The starting design was a nanobody that lay across the strands of its target, a DUF2004 domain-containing protein from Bacillaceae.

Target sequence: MESIQLFTKFMGLHADTAIDERKISFESTELYQDEIDEKLIPIMHLKQLPNPIQFDTLLYEDDKGNDWIAGIVVNPATNVREYIVLIHNGQPIVNEFLL

Starting nanobody: QVQLQESGGGLVQPGGSLRLSCAASGSGHTIIIVGWYRQTPGNQRELVATINVFRAIRYADSLKGRFTISRENAENTVYLQMNSLKPEDTAIYYCKYQTGGEDGEDNGYWGQGTQVTVSS

Computed backbone of the complex, before any changes:
């Protein structure tokens, strides 16, 4: 539901690391679709998303030094979280719809 | 392979400004994080600023408000605007690009550095 809970959930599915939510950085950002690499979000998925796209962008560094970045697409009219990209140590490991 | 070219360094008086640029060229990898780091003799490199693929920005706390990172999408160029420069900002400034390559390891590419000297 909330972007922080989604981030924590997806990190937990991919790593066995204790997560300290107080260390999570949060920023709202906005990108036009032509600024998004197809390796990050495939074109077939982008066609189903708004343009521009509002992201809740979350960053976390775990106690082992691993970097986590999430971009969560938020529909500005409904406040629904529609899509997640999860990046672990520079590798996009999740790019899927949430609905 | 990504190749990085830094420019914009030089000598400037205290209170002055410089704009560093870092241009990336090479194979079309997705760039995940771009940042600037700096190093003084006898010390480890320290973070200055990063901007990620979603345009979220991180600054070292002591530099927030004086330095601004930005990215120009069309040319894969990252800028560091440095204002109100102080002698303690004297350092070699390095850009770093991190890509989402298939190598499986942390694939950071470093520039060779550009000298910034703040002195009367």
């Amino acid at each position: 539901m909330e972007s922080i809970q989604l981030f924590t959930k997806f990190m937990g599915l991919h790593a066995d690391t204790a997560i300290d939510e107080r260390k999570i950085s949060f920023e709202s950002t906005e990108l036009y679709q032509d600024e998004i690499d197809e390796k990050l979000i495939p074109i077939m998925h982008l066609k189903q998303l708004p343009n521009p796209i509002q992201f809740d962008t979350l960053l976390y560094e775990d106690d082992k030094g691993n970097d986590w970045i999430a971009g969560i697409v938020v529909n500005p009219a409904t406040n629904v979280r529609e899509y997640i990209v999860l990046i672990h140590n520079g590798q996009p490991i999740v790019n899927e719809f949430l609905l | 392979q990504v190749q990085l070219q830094e420019s914009g360094g030089g000598l400037v008086q205290p209170g002055g400004s410089l704009r560093l640029s870092c241009a990336a060229s090479g194979s079309g990898h997705t760039i995940i994080i771009v940042g600037w780091y700096r190093q003084t003799p006898g010390n480890q490199r320290e973070l200055v600023a990063t901007i990620n693929v979603f345009r979220a920005i991180r600054y070292a706390d002591s530099l927030k408000g004086r330095f601004t990172i930005s990215r120009e999408n069309a040319e894969n160029t990252v800028y560091l605007q440095m204002n109100s420069l102080k002698p303690e900002d004297t350092a070699i400034y390095y850009c770093k690009y991190q890509t989402g390559g298939e190598d499986g390891e942390d694939n950071g590419y470093w520039g060779q550095g550009t000298q910034v000297t703040v002195s009367s």

With each chain numbered sequentially, the binder's CDR2 set Phe54 among target Leu40, Phe55, Thr57, Ile69, Ala70, Gly71, Val85 and Ile87, and made backbone hydrogen bonds to target Glu27 and Thr29. In CDR1, Ile32 and Ile33 rested on target Ile87 and Ile69.

All structures and outcomes were computed rather than measured, by comparing predicted interfaces. Each variant was built on the best design so far, the parent, and only an improvement replaced it.

The first variant changed threonine 30 to isoleucine in CDR1 and aspartate 106 to threonine in CDR3. Thr30 had hydrogen-bonded to target Asp37; Asp106 had no steady partner. The predicted effect on binding was an improvement, and both swaps were kept. Ile30 lay against target Lys39 and Leu40, while Thr106 touched target Gly90 and bonded to the Asn89 backbone. Either new hold on a loop may have helped.

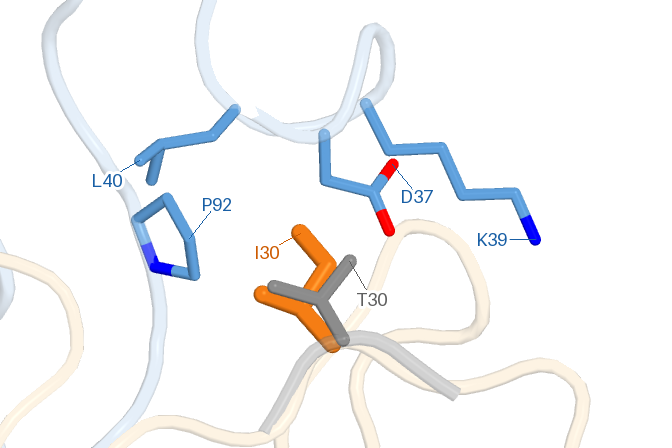
Threonine 30 (gray) to isoleucine (orange), with target Asp37, Lys39 and Leu40 (blue). Each close-up shows one of several predicted models, with close polar atoms joined by dashes; the text counts only contacts that most of the models share.

Next came arginine 58 to glutamine and glycine 101 to proline. Arg58 had grazed target Ser25 and Leu59, and Gly101's backbone had bonded to target Gln91. This variant's modelled binding was weaker than the parent's. Pro101 touched Gln91 without that bond, perhaps because proline restricts the backbone and lacks an amide hydrogen.

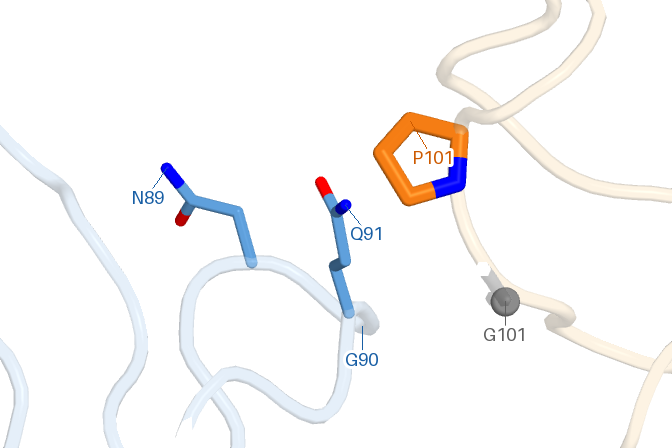
Glycine 101 to proline, overlaid near target Gln91.

Phenylalanine 54 to leucine, in the hydrophobic patch, accompanied glycine 104 to alanine, at the edge of target Gln91. With these swaps, the complex was expected to be less stable. Leu54 still met target Phe55 and Thr57 but seemed too small to cover the rest, and binder Thr106 lost its hydrogen bond.

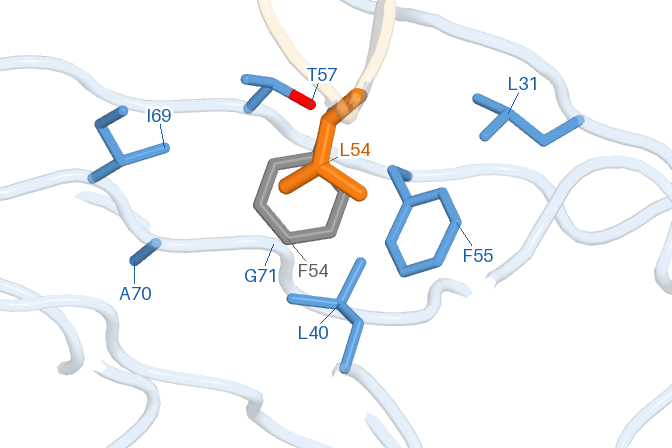
Phenylalanine 54 to leucine, with target Phe55 and Thr57.

Isoleucine 33 to leucine and phenylalanine 54 to tyrosine altered two residues touching target Ile69. They rendered the nanobody a far poorer binder in the prediction. No reliable pose emerged, leaving no contacts to interpret.

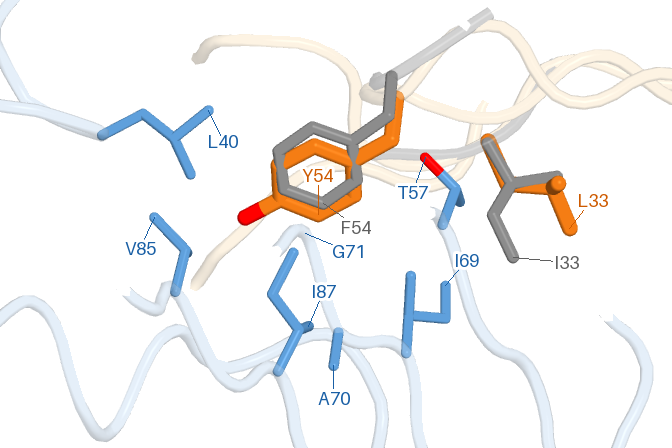
Isoleucine 33 to leucine and phenylalanine 54 to tyrosine, overlaid on the parent's pose by target Ile69.

Phenylalanine 54 to tyrosine was then paired with arginine 58 to serine, combining a central contact with a marginal one. The computed effect was a large reduction in binding. The nanobody sat differently, with Tyr54 hydrogen-bonded to target Thr57 and Asp37, suggesting that the original hydrophobic site accommodated a hydroxyl poorly.

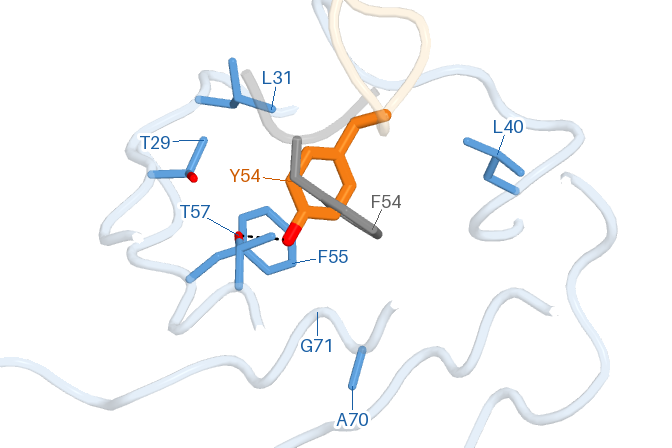
Phenylalanine 54 to tyrosine, with target Leu31, Phe55 and Thr57.

In CDR2, asparagine 52 to histidine came with arginine 55 to glycine. Asn52 had brushed target Thr57, Leu59 and Ile69; Arg55 had touched target Leu31 and formed a salt bridge with Glu35. Predicted binding was weaker in this variant. His52 leaned on Leu59, but the bridge vanished and binder Ile33 left Ile69; either loss could have mattered.

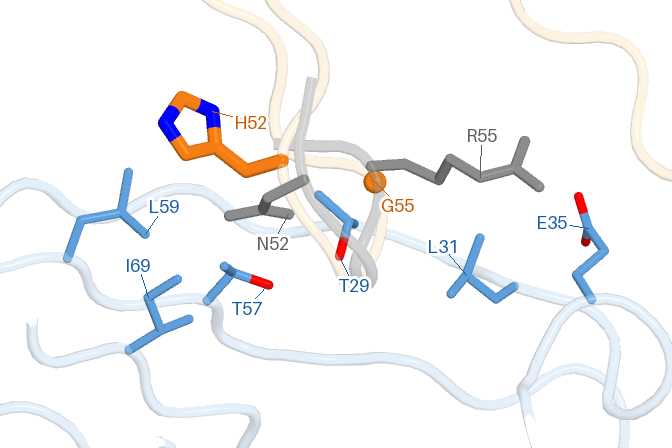
Asparagine 52 to histidine and arginine 55 to glycine, with target Glu35 and Leu59.

Phenylalanine 54 to tryptophan and glycine 104 to threonine revisited the patch and the light contact with target Gln91. Given both, the modelled complex was far less stable. Trp54 missed target Ile69 and Ala70, the pose shifted, and binder Ile57 and Thr106 lost hydrogen bonds. The larger ring probably displaced its neighbors.

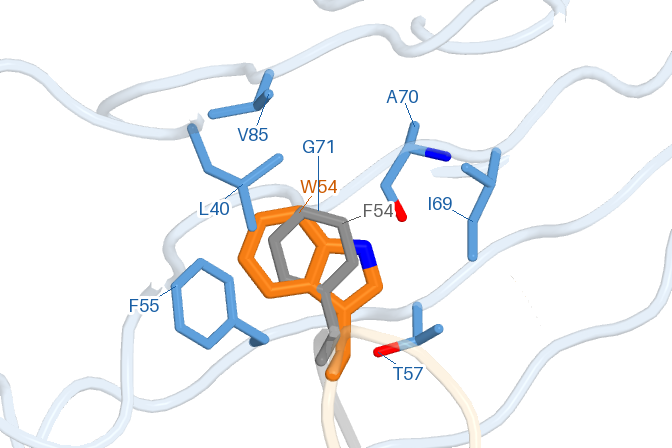
Phenylalanine 54 to tryptophan, with target Ile69 and Ala70.

At the same two sites, phenylalanine 54 to threonine and glycine 104 to leucine left the binder much weaker by prediction. It could not be placed with confidence; presumably a small polar side chain was no substitute for the ring.

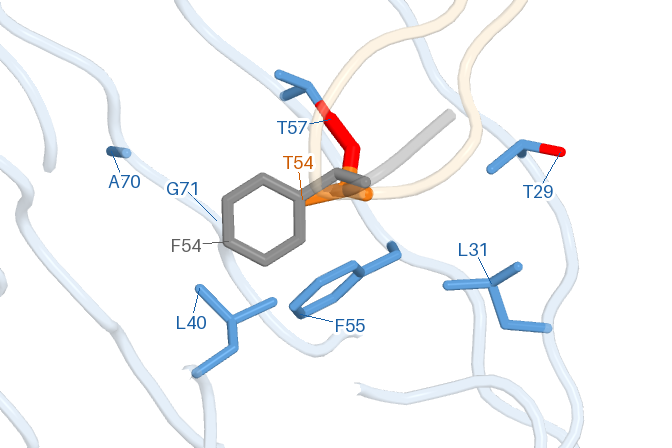
Phenylalanine 54 to threonine, with target Leu40 and Phe55.

Arginine 58 to tyrosine and glycine 104 to glutamine replaced residues that had skimmed target Leu59 and Gln91, respectively. The predicted effect on binding was a reduction. Gln104 hydrogen-bonded to target Asn89 while binder Thr106 lost its own bond there, apparently a poor exchange.

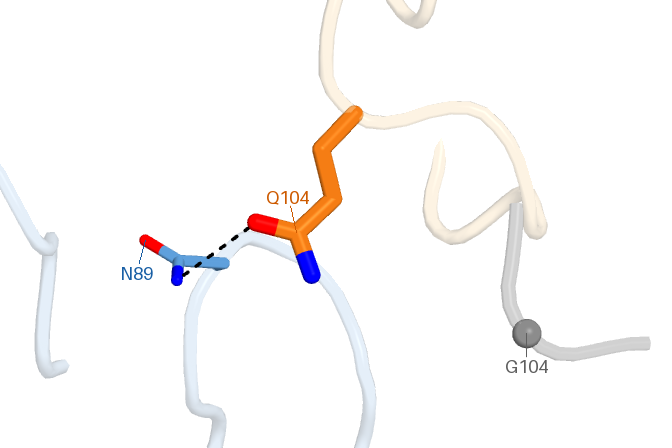
Glycine 104 to glutamine, overlaid near target Asn89.

Isoleucine 32 to leucine and phenylalanine 54 to glycine changed two residues resting on target Ile87. Here the computed association was far weaker than the parent's. No dependable pose was found, plausibly because glycine left the patch uncovered.

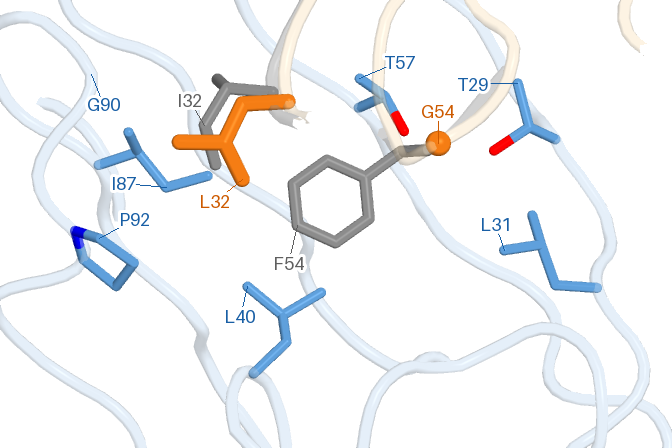
Isoleucine 32 to leucine and phenylalanine 54 to glycine, overlaid on the parent's pose by target Ile87.

Glycine 28 to arginine joined arginine 55 to glycine. Gly28's backbone had bonded to target Lys39, and Arg55 had paired with target Glu35. With both swaps, the complex was predicted to be less stable. The salt bridge and binder Ile57's hydrogen bond disappeared, and Arg28 only grazed Lys39, possibly repelled by its like charge.

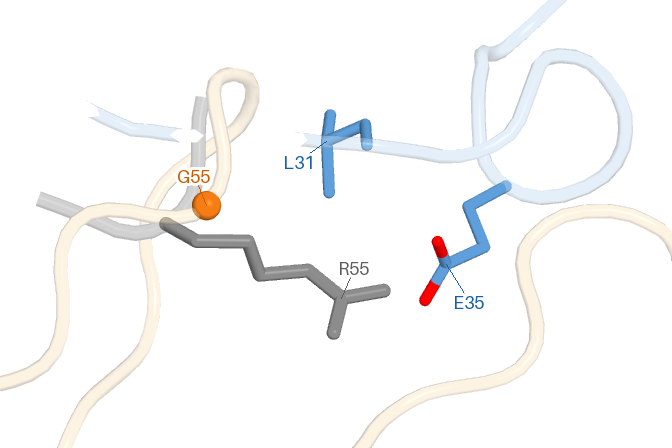
Arginine 55 to glycine, with target Leu31 and Glu35.

Arginine 55 to glycine recurred with glycine 100 to serine, at a CDR3 position that had scarcely reached target Gly90. The pair made the nanobody a stronger predicted binder and was carried forward. Ser100 hydrogen-bonded to target Gln91, as did Gly104's backbone, though binder Gly28 and Gly101 lost their bonds. Since Gly55 had also appeared in weaker variants, the serine was the likelier contributor, although never tested alone.

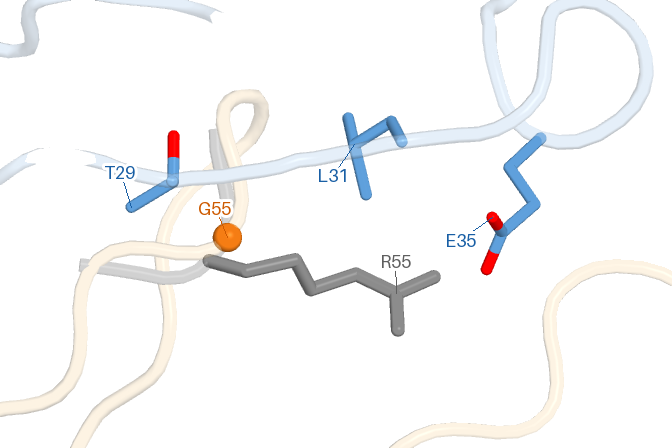
Arginine 55 to glycine, with target Thr29, Leu31 and Glu35.

Glycine 101 to alanine and glycine 104 to serine followed; the former had brushed target Gln91 and the latter bonded to it. The modelled effect was a steep fall in binding. Ala101 met target Asp67, Ser104 found no steady partner, and binder Ser100 lost its bond. The loop may have needed glycine's flexibility.

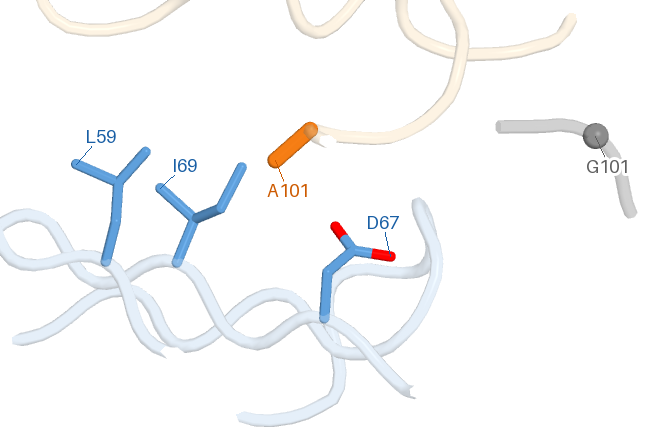
Glycine 101 to alanine, overlaid near target Asp67.

Phenylalanine 54 to serine and glycine 104 to serine altered the contacts with the patch and target Gln91. Binding in this variant was predicted to be far weaker. Its placement was uncertain, but serine seemed unlikely to replace a broad nonpolar contact.

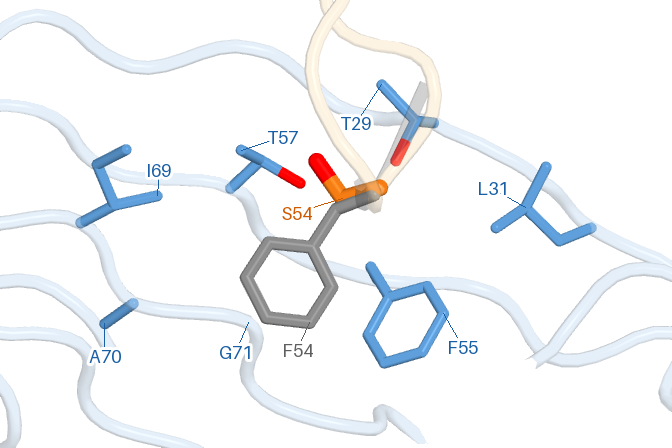
Phenylalanine 54 to serine, overlaid on the parent's pose by target Phe55 and Ile69.

Phenylalanine 54 to tyrosine and alanine 56 to isoleucine enlarged two residues touching target Thr57. Carrying these, the binder was expected to form a much less stable complex. No trustworthy pose resulted, so crowding remained only a possible cause.

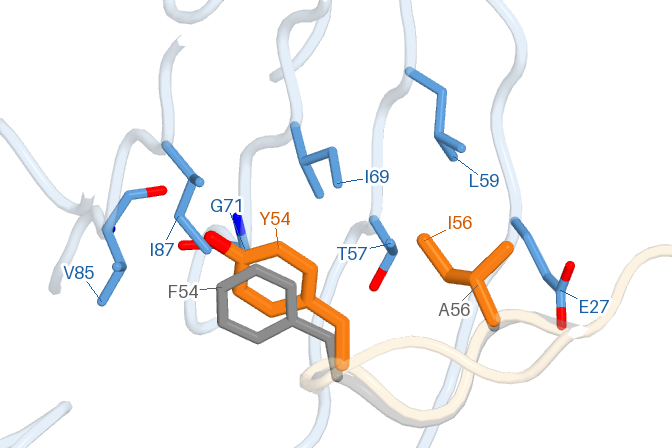
Phenylalanine 54 to tyrosine and alanine 56 to isoleucine, overlaid on the parent's pose by target Thr57.

Histidine 29 to glycine and alanine 56 to glycine removed side chains that had grazed target Asp37 and rested on target Thr57, respectively. They rendered the binder stronger in the model and entered the parent. Binder Asn52 now hydrogen-bonded to Thr57, and framework Asn73 to target Glu35. Trimming may have let the loops settle more favorably.

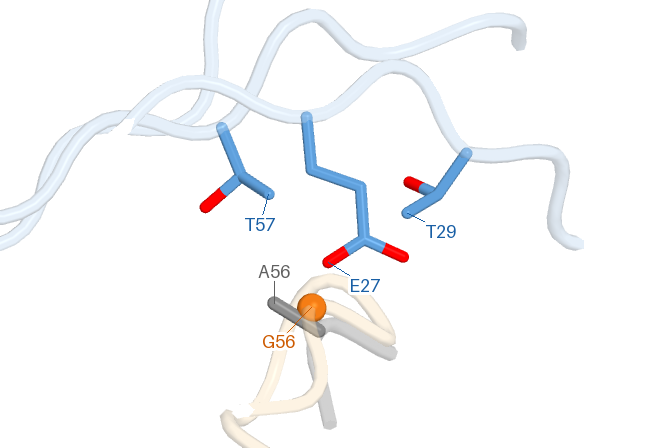
Alanine 56 to glycine, with target Glu27, Thr29 and Thr57.

Isoleucine 30 to tryptophan and phenylalanine 54 to tyrosine replaced two neighbors of target Leu40. The predicted effect was a large loss of binding. In a different pose, Trp30 lay around target Leu59 and Tyr60, and Tyr54 again bonded to target Thr57 and Asp37. That repetition suggested the hydroxyl favored the rearrangement.

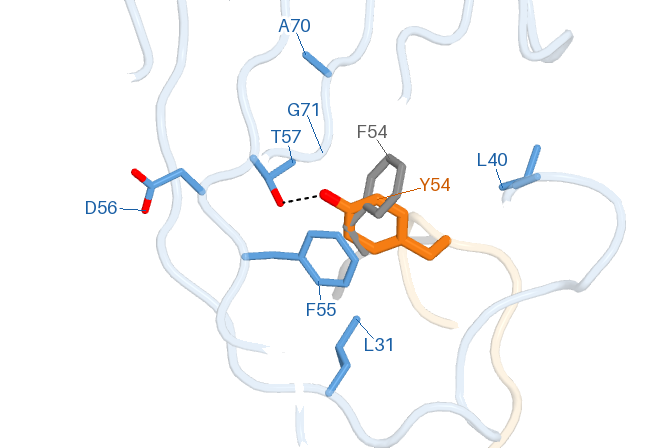
Phenylalanine 54 to tyrosine, with target Leu40, Phe55 and Thr57.

Valine 53 to threonine came with glycine 104 to leucine. Val53 had touched target Leu40, and Gly104 had bonded to target Gln91. This variant's computed hold was far weaker. Thr53 kept its contact, but Leu104 had none, the pose shifted, and binder Asn52, Ser100 and Glu105 lost hydrogen bonds, perhaps through distortion of CDR3.

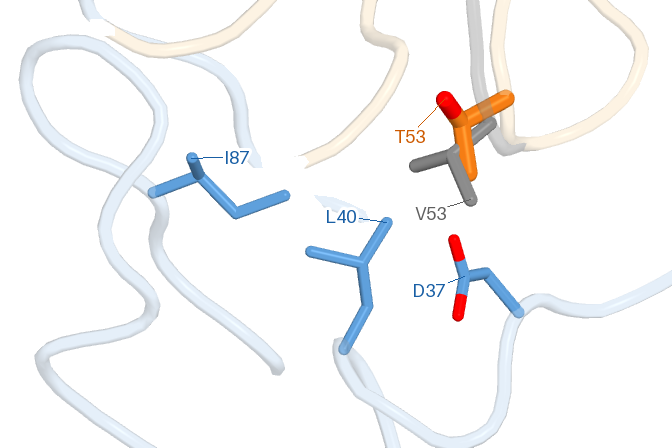
Valine 53 to threonine, with target Asp37, Leu40 and Ile87.

Serine 100 to leucine and glutamate 102 to serine changed a hydrogen-bond partner of target Gln91 and a salt-bridge partner of target Lys39. With them, the modelled complex was less stable. Leu100 reached target Pro92, which apparently did not repay the two lost polar interactions.

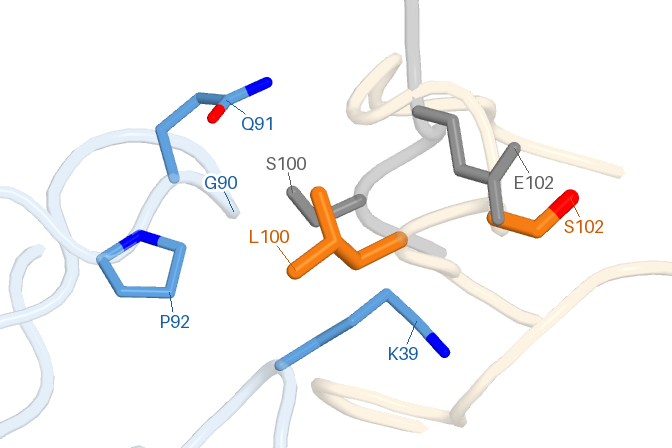
Serine 100 to leucine and glutamate 102 to serine, with target Lys39, Gln91 and Pro92.

The best design overall carried Gly29, Ile30, Gly55, Gly56, Ser100 and Thr106, and was predicted to bind far better than the starting nanobody, in a confidently modelled pose.

Its sequence: QVQLQESGGGLVQPGGSLRLSCAASGSGGIIIIVGWYRQTPGNQRELVATINVFGGIRYADSLKGRFTISRENAENTVYLQMNSLKPEDTAIYYCKYQTSGEDGETNGYWGQGTQVTVSS

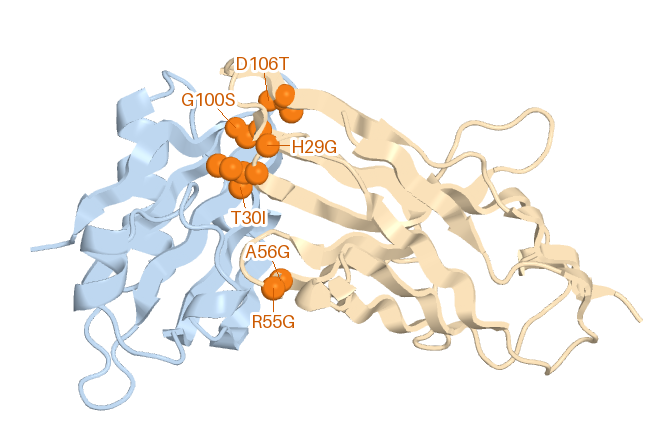
The final complex, with the target pale blue, the binder pale orange and changed side chains as orange spheres.

The predictions favored a binder centered on Phe54, whose ring covered the hydrophobic face of the target's strands. Every variant replacing it fared worse, even with tyrosine or tryptophan, although each carried a second swap. Aliphatic side chains at binder positions 30, 32, 33 and 53 completed the cover over target Leu40, Ile69 and Ile87.

Around that core, the models favored polar partners: binder Asn52 for target Thr57, Asn73 for target Glu35, Glu102 for target Lys39, and the small hydroxyl residues Ser100 and Thr106 for target Asn89 to Gln91. Glycine was accommodated at binder positions 29, 55 and 56, and the salt bridge from Arg55 was dispensable. The predictions argued against changing the size or polarity of Phe54, and against adding side chains at binder Gly101 or Gly104, where flexibility probably let CDR3 make its hydrogen bonds.